The binder covers a patch of the leucine-responsive regulatory protein where a helix lies beside a β-strand, offering both side chains to pack against and backbone groups to pair with.

Target sequence: MKKLSLDATDIRILSAVQQYGQLSKTKLAELVNLSPTPCWARLDRLKAAGYIRGYHATLALERIVDFTQVVVTVSLTHHRKTDFERFEAHIQGLDEVTDCVATGGGMDYVLKTATPSLAAFQAMMEEMLSADLQIDRYMTYIATRQVKTSRPNLAKLVANRS

Starting design, a minibinder of 74 residues: GIYRFEMGILGEPVLATVDVENEEIDDIRISRLELRNLDDPSIPLSPEVQRLIEENQDALVRFQRSQVRLELLR

Backbone model:
């Protein structure tokens, strides 16, 4: 990531885009208290610097289809760089895995999955276990309901910089 | 042999007790699968969890077979 100095106006623009997605020049400018031309110029610079990776809809998936969510914890047998890279490369190719966080300590990864059924989840797990990924142990937590999904609070994170 | 695995089902901690009659890596056969409350076996699993188990018996057996296979490879 580049070492750009972001001012308070840049943070307001990023926060607005994070919360509302893709906005018109006029609407973004109104939200951040700028005239449209300088606002859009700032937005273009932020995009060019790679601070905005894209715009995406958030779907009410539970209103569209039935699906199963499972949280999986994974520990690998060995902890060499190549062991992690092999596991992570495989995870990138699994559409069923919607999130994967590397942790360390007692477990190496926490995955979130979404599949059409528990049977489909287990089929995905069997494929993963057959992929020679050196999985030592895994645990599954079949989810009940989504209690909270939110974006990080950018303003708060920036205010707590050391 | 007999194996015990923990899992979470709809927010309840569950202990799976797995009776395995054949322990060959490529032909693991489970003769019995019992799922009970991990914290207190005398407390029944909720009706929601019981229904999930009844509706997904084959998948849950396959899950336990995968866990047994990992134990055998240790």
């Amino acid at each position: 990531m580049k070492k750009l100095s972001l001012d308070a106006t840049d943070i307001r623009i990023l926060s607005a885009v994070q919360q509302y997605g893709q906005l018109s020049k006029t609407k973004l400018a109104e939200l951040v208290n700028l005239s449209p031309t300088p606002c859009w110029a700032r937005l273009d610079r932020l995009k060019a610097a790679g601070y905005i990776r894209g715009y995406h809809a958030t779907l009410a998936l539970e209103r569209i289809v039935d699906f199963t969510q499972v949280v999986v914890t994974v520990s690998l047998t060995h902890h060499r760089k190549t062991d992690f890279e092999r596991f992570e490369a495989h995870i990138q190719g699994l559409d069923e895995v919607t999130d994967c966080v590397a942790t360390g300590g007692g477990m190496d990864y926490v995955l979130k999955t979404a599949t059409p059924s528990l049977a489909a989840f287990q089929a995905m797990m069997e494929e993963m276990l057959s992929a020679d990924l050196q999985i030592d142990r895994y645990m599954t937590y079949i989810a009940t309901r989504q209690v909270k999904t939110s974006r990080p609070n950018l303003a708060k994170l920036v205010a707590n910089r050391s | 042999g007999i194996y015990r695995f923990e899992m979470g089902i709809l927010g309840e901690p569950v202990l799976a007790t797995v009776d395995v009659e054949n322990e060959e890596i490529d032909d693991i056969r489970i003769s019995r699968l019992e799922l009970r409350n991990l914290d207190d076996p005398s407390i029944p699993l909720s009706p929601e969890v019981q229904r999930l188990i009844e509706e997904n018996q084959d998948a849950l057996v396959r899950f336990q077979r995968s866990q047994v296979r990992l134990e055998l490879l240790r």

The binder's first strand and the loop after it run along target T140 to I142, while its first helix lies across target L118, Q122 and Y138. All structures and outcomes here are computed predictions rather than measurements, so real binding may differ. Each mutant is made from, and compared with, the best design so far, called the template. Substitutions are always in the binder.

## Mutant 1: L52->M

Q: Does L52->M, in the helix, render the binder less effective at binding the target?

A: Yes, it is predicted to be far less effective. Binder L52 rests against target I142, and with methionine the binder cannot be placed reliably. Both side chains are hydrophobic, which suggests that leucine's compact, branched shape matters here. The starting design remains the template.

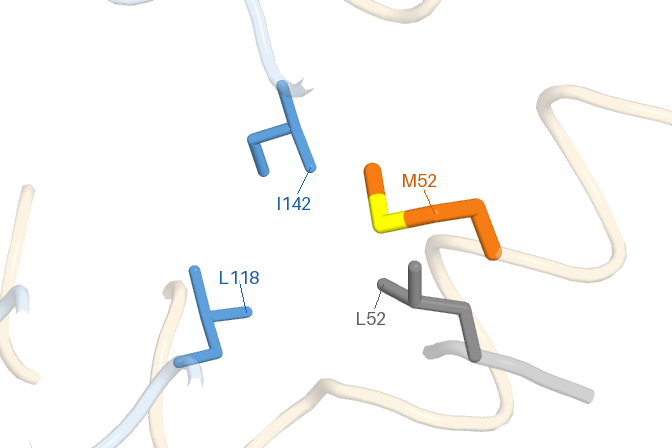
L52->M beside target L118 and I142, with the old side chain in gray, the new one in orange and target residues in blue. In every panel, a dashed line is a polar contact in that particular model; a bond that most other predictions lack is treated as absent in the text.

## Mutant 2: L10->G

Q: Consider L10->G, in the loop after the first strand. Does it raise, lower or preserve binding?

A: It raises predicted binding greatly. Glycine gives up leucine's packing against target T144 but keeps the backbone hydrogen bond to target I142. Meanwhile, binder F63 gains contact with I142, and binder L70 leaves target L129. Removing the side chain may let the loop and helix settle better around the target strand. This mutant becomes the template.

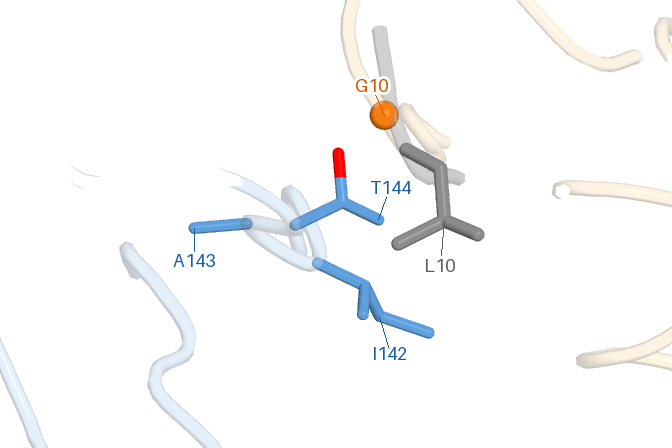
L10->G beside target I142, A143 and T144.

## Mutant 3: E48->N

Q: Is the helix mutant E48->N worse at binding the target than the template?

A: Yes, it is predicted to be far worse. In the template, binder E48 lies against target T144, whereas asparagine yields no dependable model of the complex. The shorter side chain may be unable to reach this target loop. E48 stays.

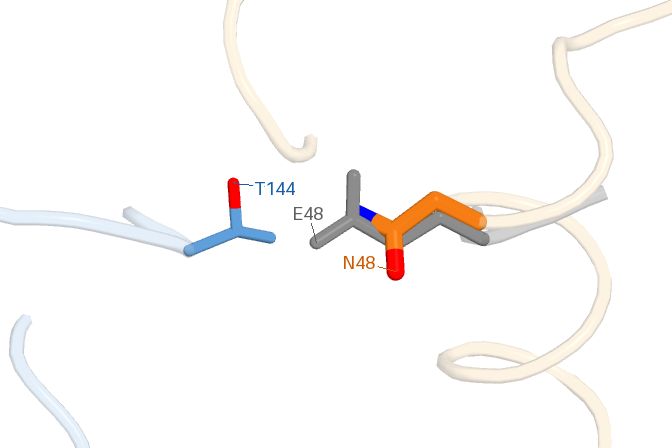
E48->N near target T144.

## Mutant 4: G8->Q

Q: Would you keep the strand mutant G8->Q or drop it?

A: Either way; predicted binding hardly shifts. The backbone hydrogen bonds to target T140 and I142 persist, and glutamine adds packing against target Y141. That contact brings no evident benefit, suggesting that this position works mainly through its backbone. The template keeps G8.

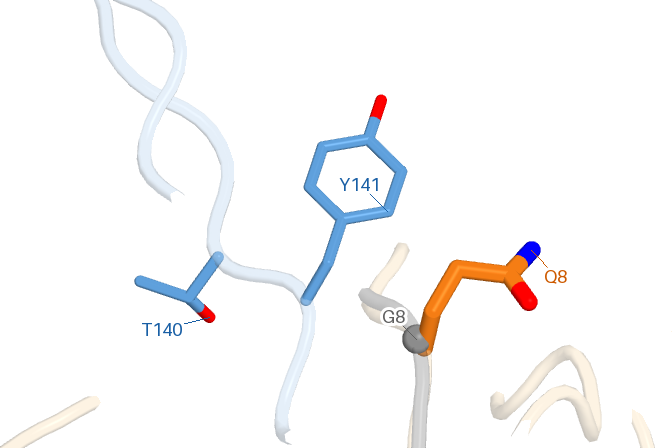
G8->Q alongside target T140 and Y141.

## Mutant 5: Q67->F

Q: How would you characterise the binding outcome of Q67->F, late in the helix?

A: Predicted binding is essentially unchanged. Binder Q67 both touches target Y138 and hydrogen-bonds to its backbone, and phenylalanine keeps only the packing. Binder L70 regains target L129, while binder F63 loses target L118. Hydrophobic contact may make up for the missing bond. Q67 is retained.

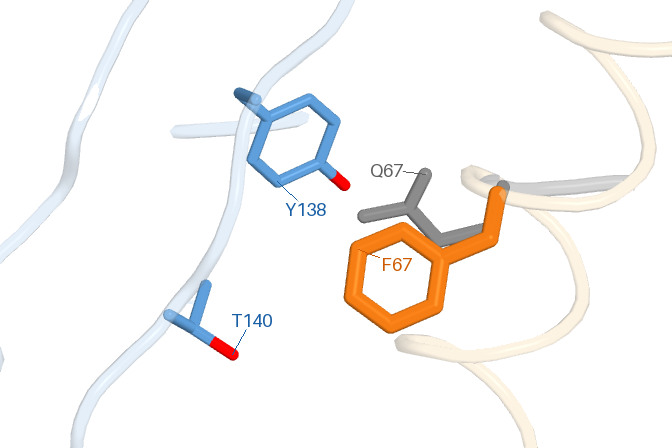
Q67->F with target Y138 and T140.

## Mutant 6: Q67->Y

Q: Give a verdict on Q67->Y: tighter, looser or the same binding?

A: About the same, as modelled. Tyrosine still leans on target Y138, and its hydroxyl allows a hydrogen bond to target T140 in place of glutamine's bond to the Y138 backbone. Binder F63 again loses target L118. All three residues tried here pack against Y138, which may be why they are interchangeable. The template is unchanged.

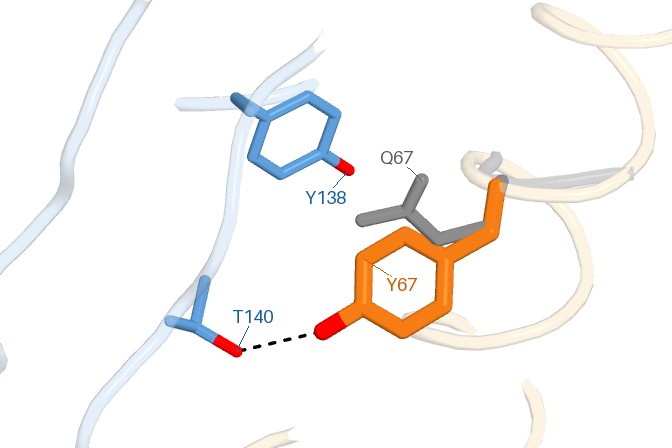
Q67->Y with target Y138 and T140.

## Mutant 7: G8->L

Q: Does G8->L, in the strand, make the binder less effective?

A: Yes, its computed binding is much weaker. Leucine keeps glycine's backbone bonds to target T140 and I142 and adds contact with target Y141. The tolerated glutamine does the same, so the contacts do not explain the loss. G8 stays.

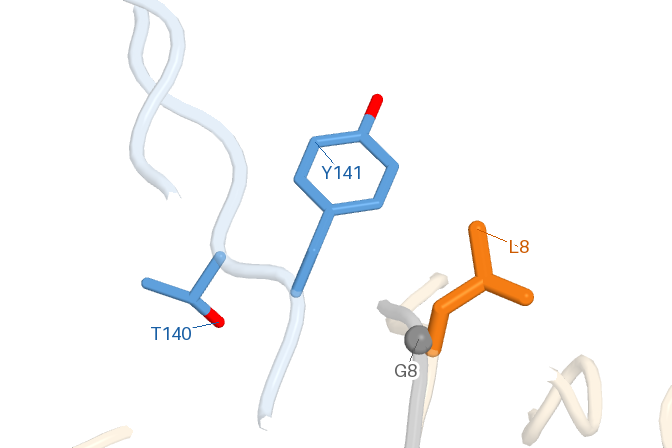
G8->L alongside target T140 and Y141.

## Mutant 8: I9->M

Q: Consider I9->M, the next position in the strand. Does it raise, lower or preserve binding?

A: It lowers predicted binding. Methionine meets target I142 as isoleucine does, but binder F63 loses contact with target T140. Isoleucine branches close to the backbone and favors strands, so it may hold this region steadier than flexible methionine can. I9 is kept.

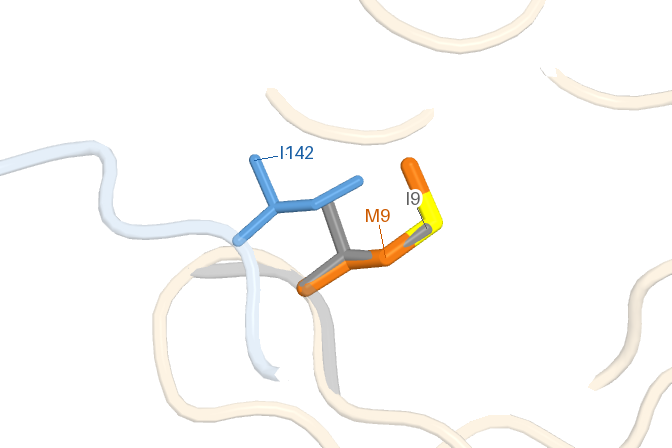
I9->M next to target I142.

## Mutant 9: E48->L

Q: Is the helix mutant E48->L worse at binding than the template?

A: Yes, it is expected to be far worse. Glutamate reaches target T144, but with leucine the binder's placement becomes uncertain. Together with the asparagine result, this suggests that the site needs a longer side chain, perhaps with a polar tip that can face water. The template retains E48.

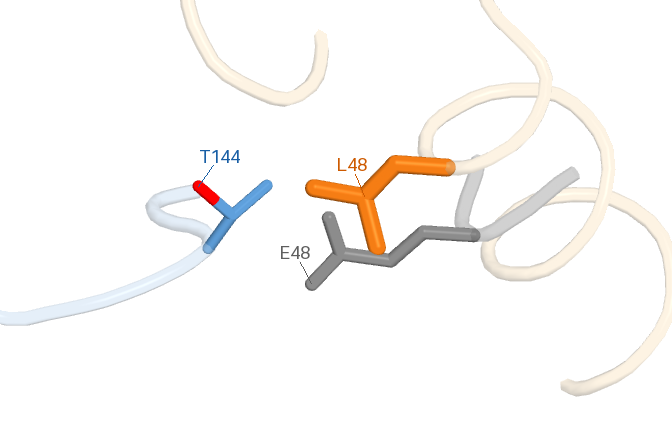
E48->L near target T144.

## Mutant 10: E6->S

Q: Would you keep or drop E6->S, in the first strand?

A: Drop it; predicted binding suffers badly. Binder E6 only grazes target M139, yet with serine, which makes no consistent target contact, the binder shifts position. So faint a contact does not account for so large an effect. E6 stays.

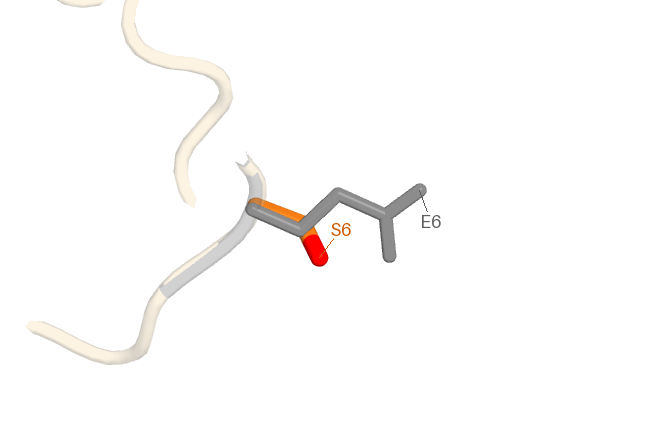
E6->S with the old binder laid onto the new pose, and no target residue near enough to draw.

## Mutant 11: L70->Y

Q: What is the binding outcome of L70->Y, near the end of the helix?

A: Predicted binding is severely impaired. In the template, binder L70 nestles against target D136 and Y138, while tyrosine gives no convincing bound arrangement. Its long, rigid ring may not fit the space that leucine occupies. L70 is retained.

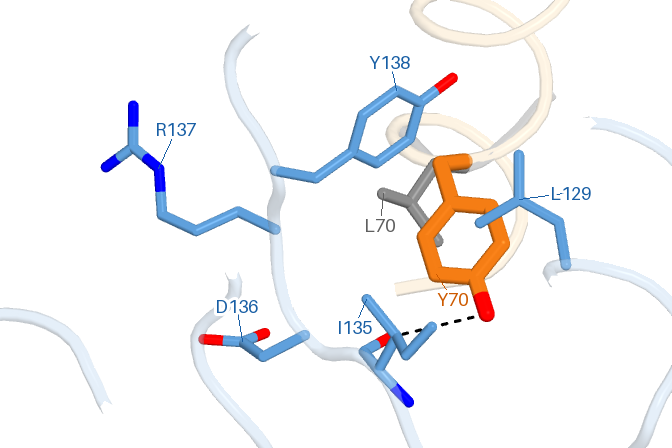
L70->Y among target L129, I135, D136, R137 and Y138.

## Mutant 12: I9->F

Q: Give a verdict on the strand substitution I9->F: tighter, looser or the same?

A: Far looser, by prediction. Isoleucine sits against target I142, and with phenylalanine no trustworthy complex emerges. As with methionine, being hydrophobic seems insufficient, and the ring may also crowd the paired strands. The template keeps I9.

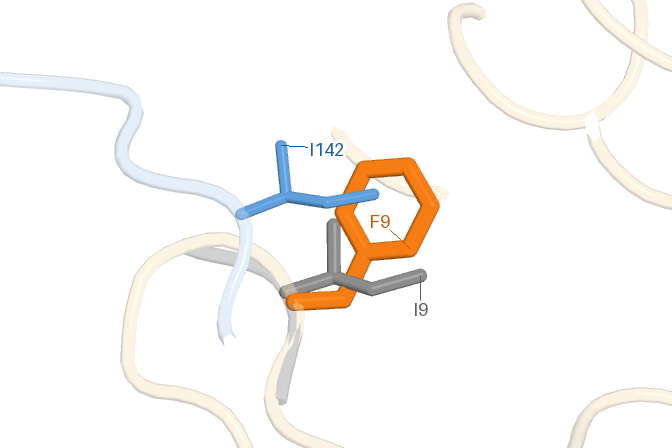
I9->F next to target I142, with the mutant laid onto the earlier design's pose.

## Mutant 13: F63->M

Q: Does F63->M, in the helix, render the binder less effective?

A: No, it is predicted to be more effective. Binder F63 contacts target L118, F121, Q122, T140 and I142, spanning the helix and strand. Methionine keeps L118, Q122 and T140, and binder L60 now reaches L118 too. A slimmer, flexible side chain may let the binder's helix seat more comfortably, even though it touches less of the target itself. This mutant, carrying G10 and M63, becomes the template.

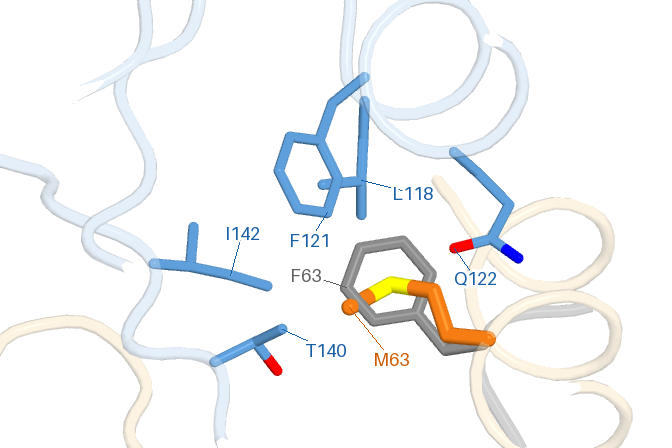
F63->M among target L118, F121, Q122, T140 and I142.

## Mutant 14: G10->F

Q: Consider G10->F, in the loop. Does it raise, lower or preserve binding?

A: It lowers modelled binding. Phenylalanine preserves the backbone bond to target I142 and adds packing against target I142, A143 and T144, but binder I9 loses its hold on I142. Leucine and phenylalanine both trail glycine here, so bulk appears to cost more than its contacts repay. G10 stays.

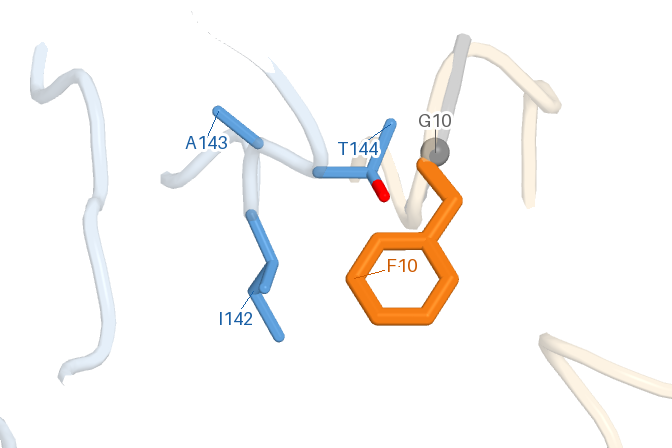
G10->F beside target I142, A143 and T144.

## Mutant 15: L60->F

Q: Is the helix mutant L60->F worse at binding than the template?

A: No, it is predicted to be about equivalent. Phenylalanine keeps leucine's contact with target L118 and extends to target I142, while binder L52 switches from I142 to L118. Binder A59 and M63 lose target A119 and T140, respectively. The packing seems to be redistributed without net gain, and L60 is retained.

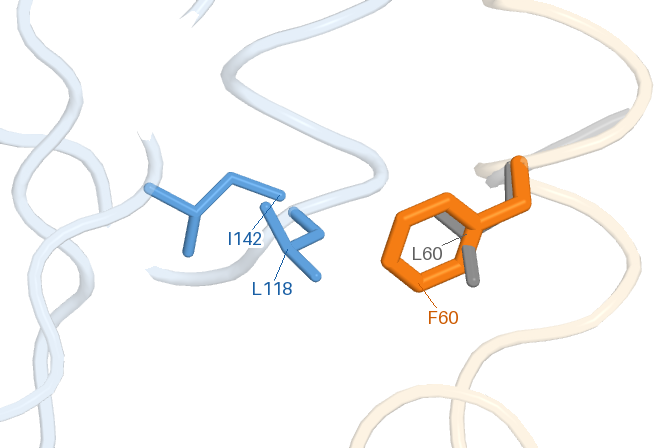
L60->F with target L118 and I142.

## Mutant 16: E48->R

Q: Would you keep the helix mutant E48->R or drop it?

A: Either way; expected binding barely moves. Arginine lies against target T144 as glutamate does. Since reversing the charge is tolerated while asparagine and leucine are not, length and a water-friendly tip probably matter more than the sign of the charge. The template keeps E48.

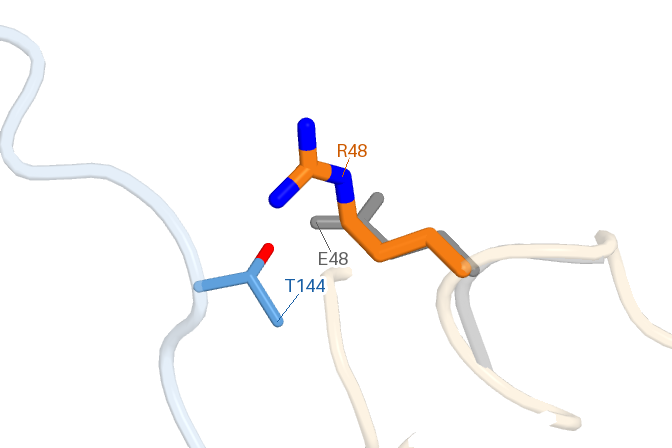
E48->R near target T144.

## What this target wants from a binder

The best design overall is mutant 13, which combines L10->G with F63->M. It is predicted to bind far better than the starting design, and its interface is modelled with confidence.

Final sequence: GIYRFEMGIGGEPVLATVDVENEEIDDIRISRLELRNLDDPSIPLSPEVQRLIEENQDALVRMQRSQVRLELLR

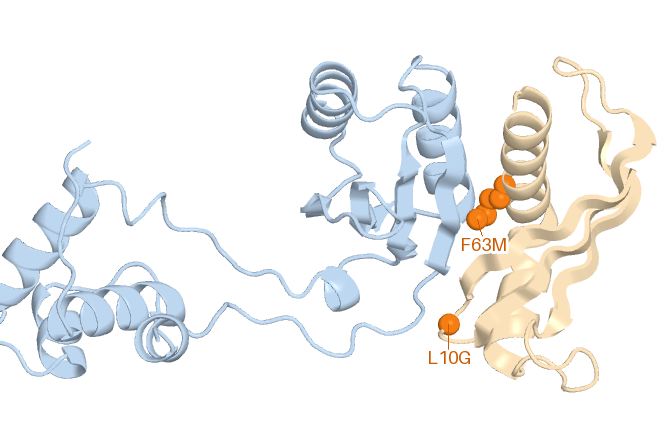
The whole final complex, with the target in pale blue, the binder in pale orange and the side chains that differ from the start as orange spheres.

The predictions favor a binder that pairs its backbone with target T140 and I142 through positions 8 and 10. Glycine or glutamine suits position 8, whereas leucine does not, and glycine beats bulky hydrophobic residues at 10. Target I142 is best met by branched aliphatic side chains, binder I9 and L52. Methionine at either position, or phenylalanine at 9, is best avoided, as is serine in place of binder E6.

Along the binder's helix, the predictions favor flexible methionine over phenylalanine at 63, leucine over tyrosine at 70, and a long, charged residue over asparagine or leucine at 48. There is more freedom at 60, which accepts leucine or phenylalanine, and at 67, which accepts glutamine, phenylalanine or tyrosine. Binder R62 and R74 form modelled salt bridges with target E126 and D136, and binder S66 hydrogen-bonds to target Q122, though no mutant tests how much these polar contacts contribute.